Researcher: A lone phenylalanine stands among the many arginines of this site on guanylate kinase from Baumannia cicadellinicola subsp. Homalodisca coagulata.

The target sequence is: MLYIISAPSGTGKSSLLQALLRTKRLPLHEIRISISHTTRAMRPGEINGQHYYFISVEEFEKLIDQDAFLEYARVFNHYYGTLRQEVDSILINSVDILLDIDWQGAKQIYAIRKDVRSIFIIPPSKDELHRRLHKRGQDQEEVINQRISQAVAEMIHYTEYDYLIINDDFHTALSDLNTIICAEQLHMNNQKIRYKTLISRLLQ

The starting minibinder, of 81 residues, is: MSEIEKLVEEYLEKYRDNENIRAAIRKLAEIVKEHGGKLSDDEIELKGYEVAGQDVGLDDEPEDRAAMYELIALPKRLARQ

Predicted complex (target, then binder):
């Protein structure tokens, strides 16, 4: 199954997704997070192939010309994209894949695929979002308010998603995410293939 | 100074300009000190994910990524001292 996970900045999506990978309980399908390609320079503390594949603008544009991306976007002066081959190679091995992308990438994928599930994650309040965005204690209030406005502009797309999770209590949000994935693994399309022999014998 | 205190001071110095991250480092150190023998390695590691994501609000933004991974890894490093 292909999952799309989106959240406004400051929601805590990345730590929630990493905890999911660490603690998932129903291994019917292995789950992986897709690693995006970007033209942004790698920063201190980042590892190539862990968060992003860091490539040149020329390499990224060659991949665009080859129609290699499932989705891509230009954010400020940098490209971000998901390779079609990465997603397809994982799915063909019966491994679930999570795409950590925004609503614009989600739209691109829904335009070409129906076999996708999308999850939107939001903070419990603007006050909590403000607190979570205040990561240095030295950021000017104007910068924080601008980030909140950007987050609201992302959150208005929440009805475009299949599922909504509120990231208030961490363990509850993690359990909700696990519940969605476990429920989708029980989908008739998955179970009828998994139990084809059992069902065939029962129907004989 | 204990090995735990030395590691905590190393992290606090690295983030001397960020009180939210410094508070998170101290909180994780206290959790490990108080509960490290009572919690499994997985439960201790989950505290790192929770604090990084919710207490500090670190996202997968480029400028936050290194700090997020360090906070996620810190409880296990402290517990192994």
């Amino acid at each position: 199954m292909l999952y799309i996970i989106s959240a406004p900045s400051g929601t805590g999506k990345s730590s929630l997704l990493q905890a999911l990978l660490r603690t998932k309980r129903l291994p019917l399908h292995e789950i992986r997070i897709s690693i995006s390609h970007t033209t942004r320079a790698m920063r201190p503390g980042e590892i190539n192939g862990q968060h992003y594949y860091f490539i040149s603008v020329e390499e990224f544009e060659k991949l665009i010309d080859q129609d290699a991306f499932l989705e891509y976007a230009r954010v400020f002066n940098h490209y971000y994209g998901t390779l079609r081959q990465e997603v397809d190679s994982i799915l063909i091995n019966s491994v679930d894949i999570l795409l950590d992308i925004d609503w614009q990438g989600a739209k691109q994928i829904y335009a070409i695929r129906k076999d996708v599930r999308s999850i939107f994650i939001i903070p419990p309040s603007k006050d909590e979002l403000h607190r979570r965005l205040h990561k240095r204690g030295q950021d000017q209030e104007e910068v924080i308010n601008q980030r909140i406005s950007q987050a609201v502009a992302e959150m208005i797309h929440y009805t475009e998603y299949d599922y909504l999770i509120i990231n208030d209590d961490f363990h509850t949000a993690l359990s909700d995410l696990n519940t969605i994935i476990c429920a989708e693994q029980l989908h008739m399309n998955n179970q009828k293939i998994r139990y084809k022999t059992l069902i065939s014998r029962l129907l004989q | 100074m204990s090995e735990i205190e030395k590691l905590v001071e190393e992290y606090l110095e690295k983030y001397r300009d960020n009180e939210n991250i410094r508070a998170a480092i101290r909180k994780l150190a206290e959790i490990v000190k108080e509960h490290g023998g009572k919690l499994s390695d997985d439960e201790i590691e989950l505290k790192g994910y929770e604090v990084a994501g919710q207490d500090v609000g670190l996202d997968d933004e480029p400028e936050d990524r290194a700090a997020m991974y360090e906070l996620i890894a810190l409880p296990k490093r402290l517990a192994r001292q």

How do they meet?

Modeller: The binder's third helix lies against target R22 and F170, the following loop meets the target's glycine-rich loop around G10, and the fourth helix reaches target R43 and H51. All structures and shifts in binding here are computed, with no measurement to confirm them. Each variant changes the binder and is compared with the incumbent, the best design so far.

Researcher: What happens with Q54->E + G57->F + D59->F + Y69->R?

Modeller: Binder Q54 hydrogen-bonds to target R131, N167 and D168, and D59 to the backbone of target G10, T11 and G12. G57 and Y69 only graze the target. The variant is predicted to be harmful. The pose shifts, and although F57 rests on target R132 and K135, positions 54 and 59 lose their hydrogen bonds, which probably outweighs that gain.

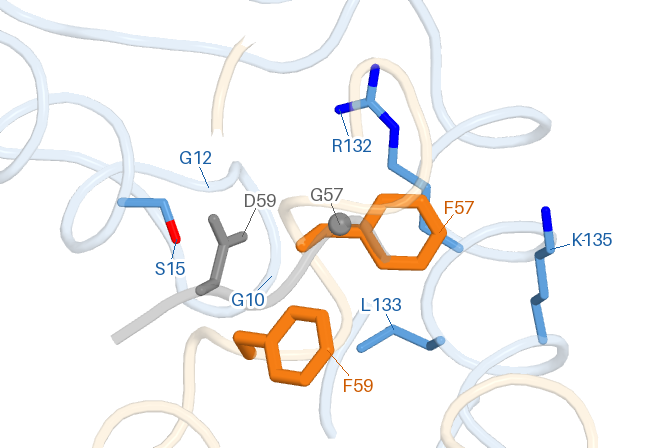
D59->F and G57->F near target G10, S15, R132 and K135, with the old binder overlaid on the new pose, old side chains gray, new ones orange and target residues blue. The close-ups each come from a single predicted structure, whose polar contacts are dashed; the text goes by what most predictions agree on, which may be fewer bonds.

Researcher: And D42->E + Y49->N + D59->Q + A66->Q?

Modeller: Binder Y49 lies across target S15, Q18, A19, R22 and F170, D59 holds the glycine-rich loop, and D42 and A66 are peripheral. These changes are predicted to destabilize the complex. No reliable pose emerges, so blaming the lost ring or carboxylate is conjecture.

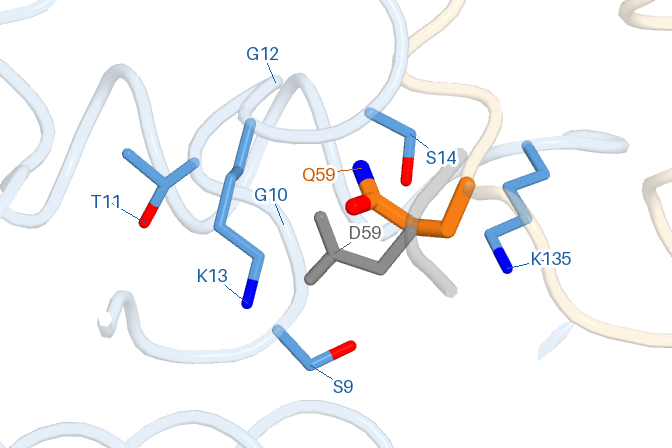
D59->Q with the target loop from S9 to S14.

Researcher: What about E50->N + A52->T + Q54->W + Y69->Q?

Modeller: Binder E50 and Q54 both lean on target F170, while A52 and Y69 make little or no contact. This set is predicted to be very harmful. The binder cannot be placed confidently. Tryptophan may not fit where glutamine makes hydrogen bonds, but its effect is not isolated.

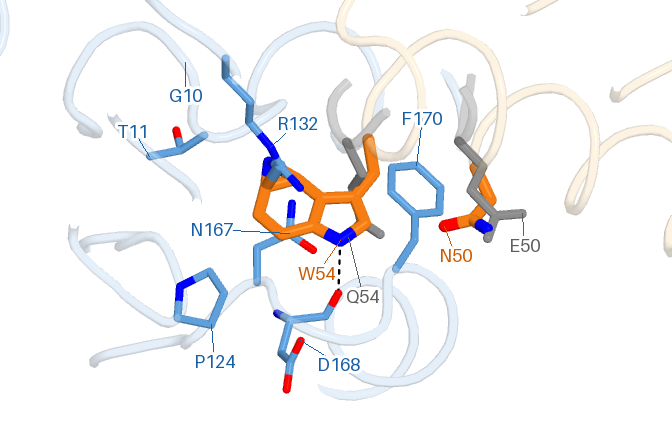
Q54->W and E50->N with target R132, N167, D168 and F170.

Researcher: What does D42->E do alone?

Modeller: Binder D42, in the third helix, just brushes target R22. Lengthening it is predicted to be harmless, with no advantage. E42 reaches target T23, and its tolerance suggests that the other changes drive the earlier setback involving it.

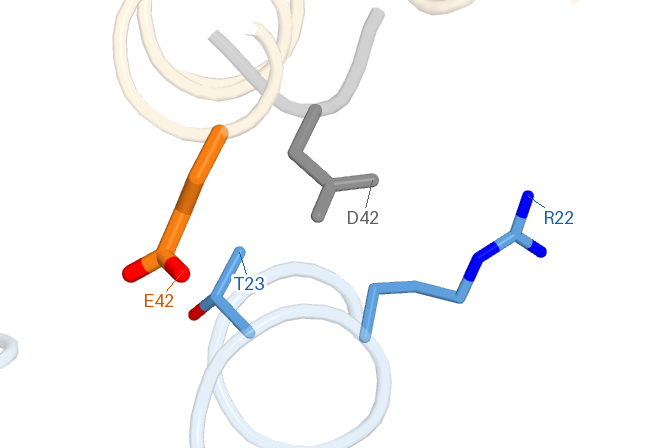
D42->E beside target R22 and T23.

Researcher: How does L12->S + R22->K + E61->D + Y69->R fare?

Modeller: Binder L12 and R22 have no lasting target contact, E61 grazes target S9, and Y69 grazes target Q18 and H51. The combination is predicted to be harmful. D61 forms a salt bridge with target R136, but the pose moves and binder Q54 leaves target N167 and F170, a plausible cost.

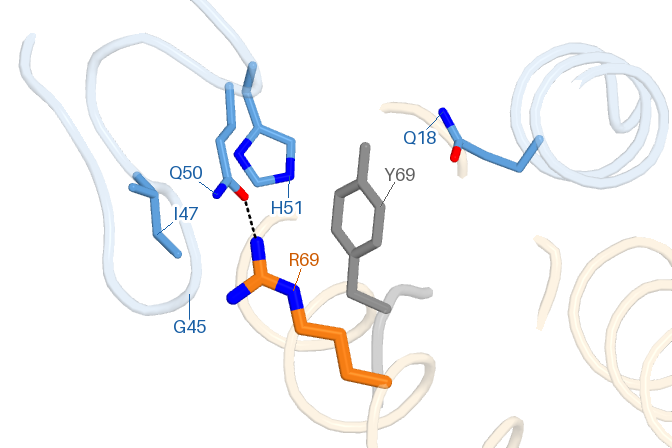
Y69->R among target Q18, I47, Q50 and H51.

Researcher: And D59->I + M68->T?

Modeller: Binder D59 bonds to the glycine-rich loop, and M68, in the fourth helix, rests on target S14. The pair is predicted to destabilize the complex. I59 sits against target S14 and S15, while T68 loses contact. Such loops normally cradle phosphate with backbone NH groups, so a carboxylate probably suits this one better than a hydrocarbon.

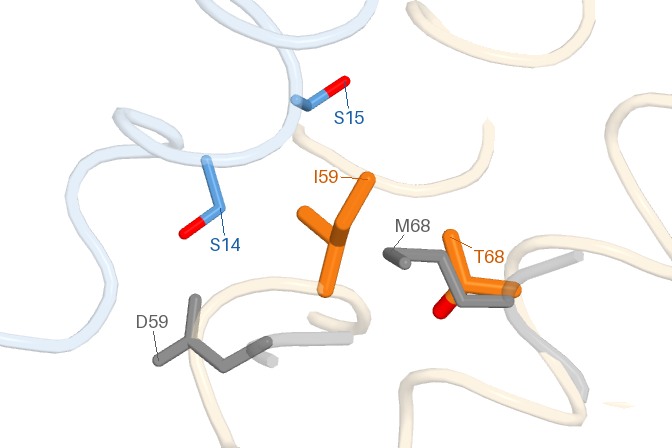
D59->I and M68->T near target S14 and S15, with the old binder overlaid on the new pose.

Researcher: What comes of E61->H + M68->S?

Modeller: Binder E61 hardly reaches target S9, and M68 touches target S14. The result is predicted to be slightly harmful. H61 hydrogen-bonds to target R147, but S68 is out of contact. Shortening the methionine may again cost useful packing.

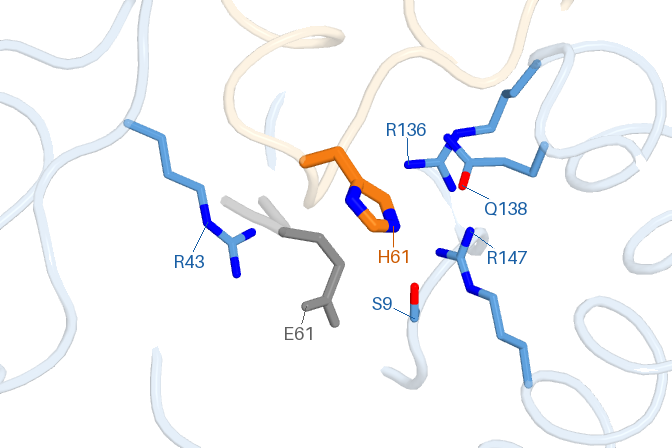
E61->H near target S9, R136 and R147.

Researcher: And N20->W + D42->G?

Modeller: Binder N20, in the second helix, bonds to the backbone of target H134 and touches K135, while D42 skims target R22. Together they are predicted to be harmful. W20 keeps the packing without the hydrogen bond, and glycine may weaken the third helix. Either could be responsible.

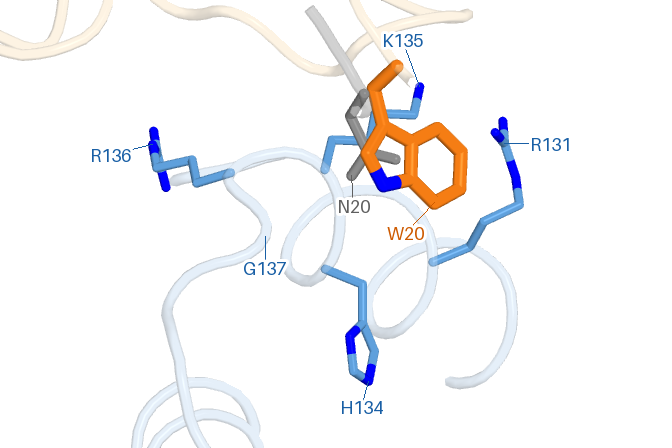
N20->W beside target H134, K135 and R136.

Researcher: What about N18->K + D55->Y + E63->D + R65->E?

Modeller: Binder N18 touches target R136, and the backbone of D55 bonds to target R131. E63 and R65 form salt bridges with target R43 and E46, respectively. This variant is predicted to destabilize the complex. Both bridges vanish, E65 faces the like charge of target E46, and the shifted pose strips hydrogen bonds from binder Q54. All could contribute.

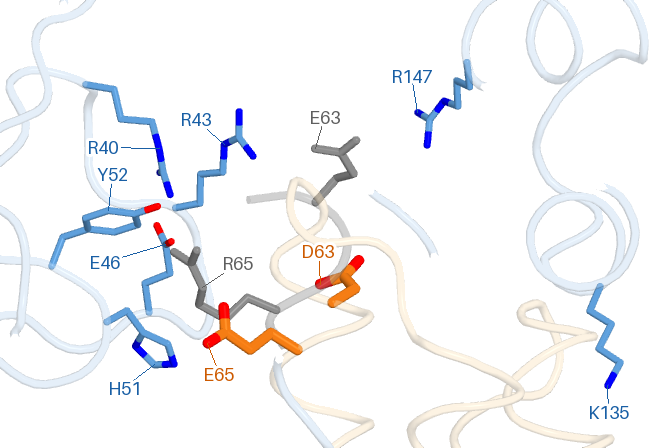
R65->E and E63->D with target R43, E46 and H51.

Researcher: And D55->W by itself?

Modeller: Binder D55 meets target R131 through its backbone. The change is predicted to be harmless. W55 settles on target K135 in a shifted pose, where new contacts, including a salt bridge from binder D59 to target R136, may offset lost hydrogen bonds.

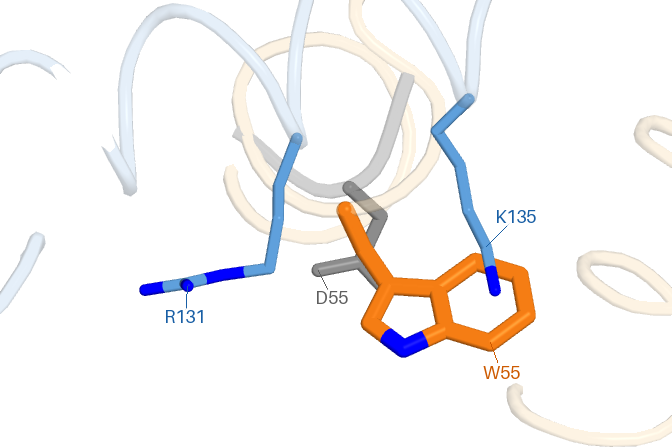
D55->W beside target R131 and K135.

Researcher: How about E50->N + L58->N + P62->D + E63->D?

Modeller: Binder E50 touches target F170, L58 touches target K135, P62 lies on target R40 and R43, and E63 pairs with that R43. The changes are predicted to be harmful. Yet D62 bridges to target K135 and R147, and D63 to target R43 and R136. Losing leucine's packing and proline's rigidity may cost more than these salt bridges return.

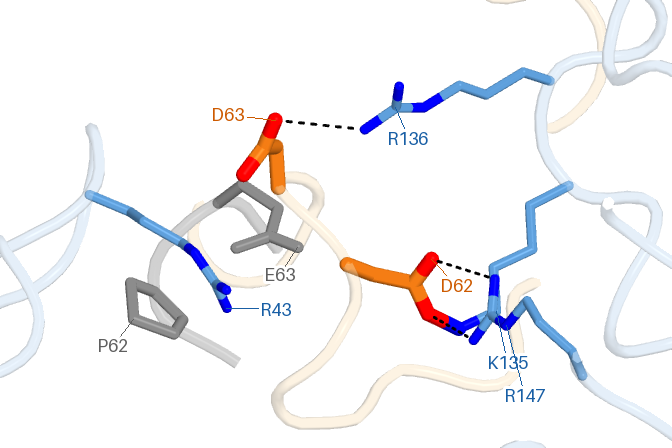
P62->D and E63->D among target R43, K135, R136 and R147, with the old binder overlaid on the new pose.

Researcher: What does D41->E + A52->V + R65->K + Y69->F do?

Modeller: Binder D41 and A52 lack stable contacts, R65 pairs with target E46 close to the positive R40, and Y69 skims target Q18 and H51. The set is predicted to be neutral. K65 hydrogen-bonds to target Y52 and F69 rests on target Q18 and H51, perhaps balancing losses such as binder P62 leaving target R43.

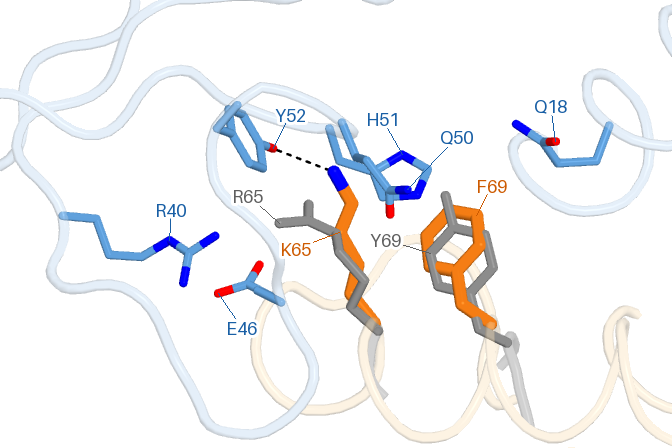
R65->K and Y69->F with target Q18, E46, H51 and Y52.

Researcher: And N20->D + G48->A + E61->D + Y69->R?

Modeller: Of these, only binder N20 has firm contacts, with target H134 and K135. The variant is predicted to be harmless. D20 stays on target K135, D61 pairs with target R136, and A48 and R69 make no lasting contact. The new bridge may compensate for lost hydrogen bonds.

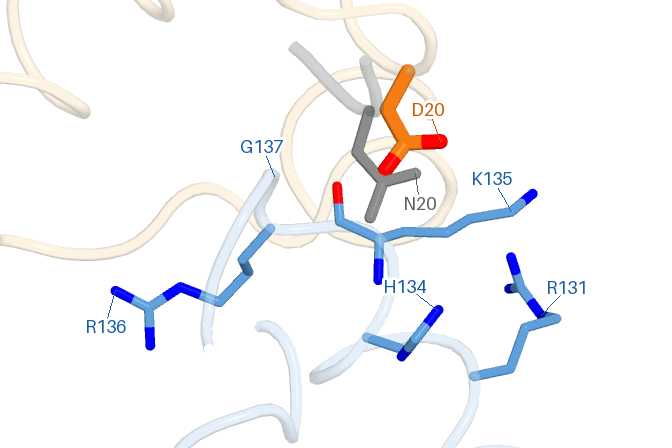
N20->D near target H134, K135 and R136.

Researcher: What about N20->E + A29->V?

Modeller: Binder N20 bonds to the backbone of target H134, while A29, in the same helix, is off the interface. This is predicted to destabilize the complex slightly. E20 bonds to the backbone of target R136 instead, and the contacts offer no clear explanation.

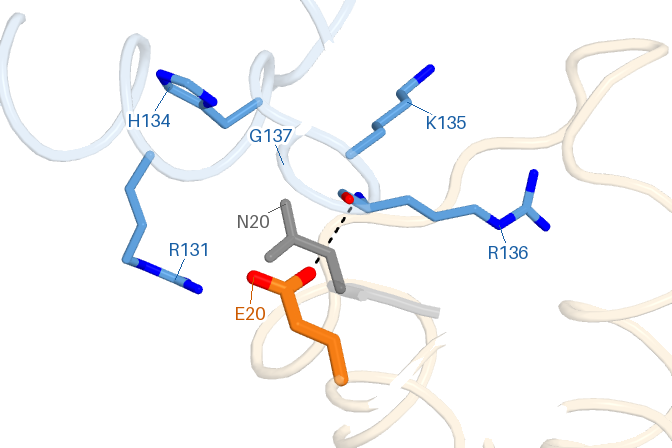
N20->E alongside target H134, K135 and R136.

Researcher: How does A52->F + R65->K fare?

Modeller: Binder A52 has no regular partner, and R65 touches target E46 and H51 near the like-charged R40. The pair is predicted to be helpful and replaces the starting design as incumbent. F52 only brushes target S15, but the pose shifts, K65 moves onto target S14, and binder D60 bonds to the backbone of target K13. Since R65->K also occurs in a neutral variant, the gain may depend on F52 or on the pair reseating the binder.

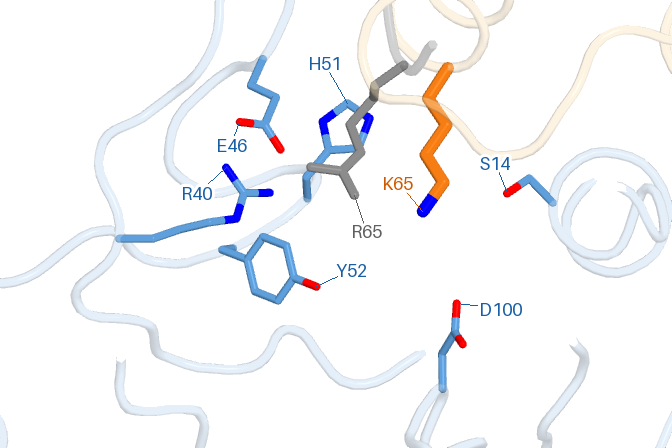
R65->K with target S14, R40, E46 and Y52.

Researcher: On that incumbent, what does R16->K + A23->E + P75->L + L78->M do?

Modeller: None of those binder residues touches the target consistently. The changes are predicted to stabilize the complex, and all are carried forward. E23, in the second helix, forms a salt bridge with target K135, and binder E63 pairs with target R43. Matching the site's positive charge is a likely reason, though the other three changes could act through the fold.

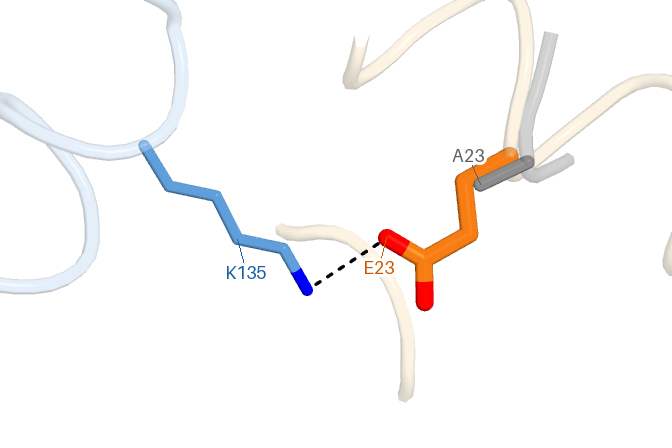
A23->E beside target K135.

Researcher: And E61->Y?

Modeller: In the incumbent, binder loop residue E61 hydrogen-bonds to target S9, touches R136 and forms a salt bridge with R147. Tyrosine is predicted to be slightly helpful and is kept. Y61 lies against target S9, L133, R136 and R147, hydrogen-bonding to the last. Its ring probably makes up for the lost charge by covering leucine and arginine side chains.

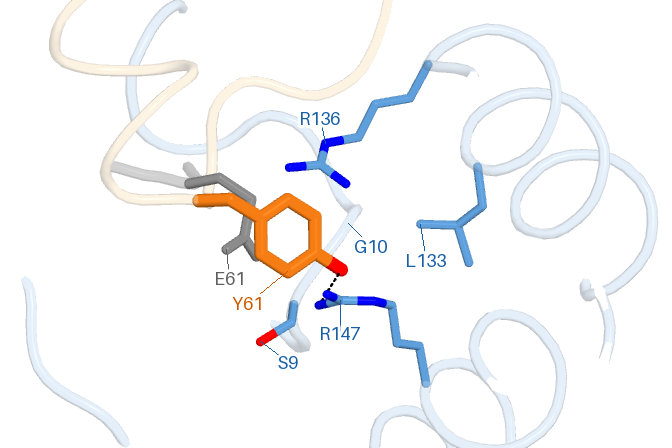
E61->Y among target S9, L133, R136 and R147.

Researcher: What about K33->R?

Modeller: Binder K33, in the second helix, lies outside the interface. The swap is predicted to be harmless, and the incumbent stays. R33 also finds no partner, and preserving the charge presumably disturbs little.

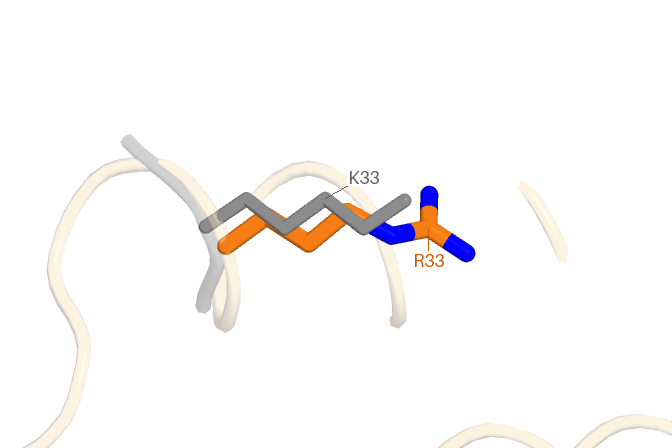
K33->R, with no target residue near enough to draw.

Researcher: And Y69->S?

Modeller: Binder Y69 now rests on target Q18 and H51. Serine is predicted to destabilize the complex. S69 touches and hydrogen-bonds to target H51 but no longer reaches Q18, suggesting that in this pose a ring spanning both is worth more than the new bond.

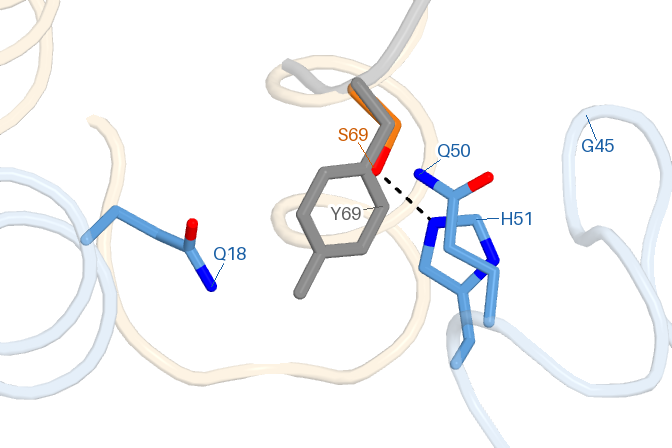
Y69->S near target Q18 and H51.

Researcher: Which design is best overall?

Modeller: It carries R16->K + A23->E + A52->F + E61->Y + R65->K + P75->L + L78->M. Together these are predicted to stabilize the complex greatly relative to the start, with a confidently modelled interface.

Its sequence is: MSEIEKLVEEYLEKYKDNENIREAIRKLAEIVKEHGGKLSDDEIELKGYEVFGQDVGLDDYPEDKAAMYELIALLKRMARQ

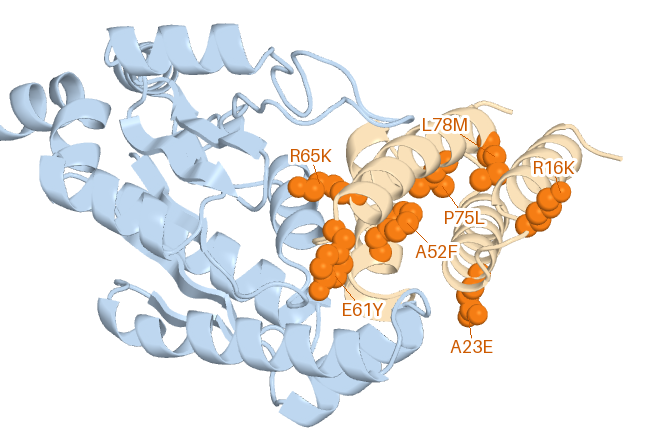
The whole final complex, with the target pale blue, the binder pale orange and side chains that differ from the start as orange spheres.

Researcher: What does this target want from a binder?

Modeller: The predictions favor an acidic loop against the target's glycine-rich loop. In the best design, binder D60 bonds to the backbone of target G10 through K13, and D59 to target S15. Larger side chains flank them, with binder L58 on target R132 and L133, and Y61 against target R136 and R147.

Along the third helix, they favor keeping acidic E45 and aromatic Y49 against target R22, and Q54 bonding to the target backbone at D168 and F170. In the fourth, they favor acids at 63 and 64 facing target R136, lysine at 65 alongside phenylalanine at 52 in the third, methionine at 68, and a ring at 69 across target Q18 and H51. Only the preferences at 61 and 69 rest on single changes.

They argue against shrinking binder 69 and, less certainly, against shrinking 49 or 68, replacing Q54 or D59, or putting an acid beside target E46. Extra salt bridges do not assure better predicted binding when packing or hydrogen bonds are given up for them.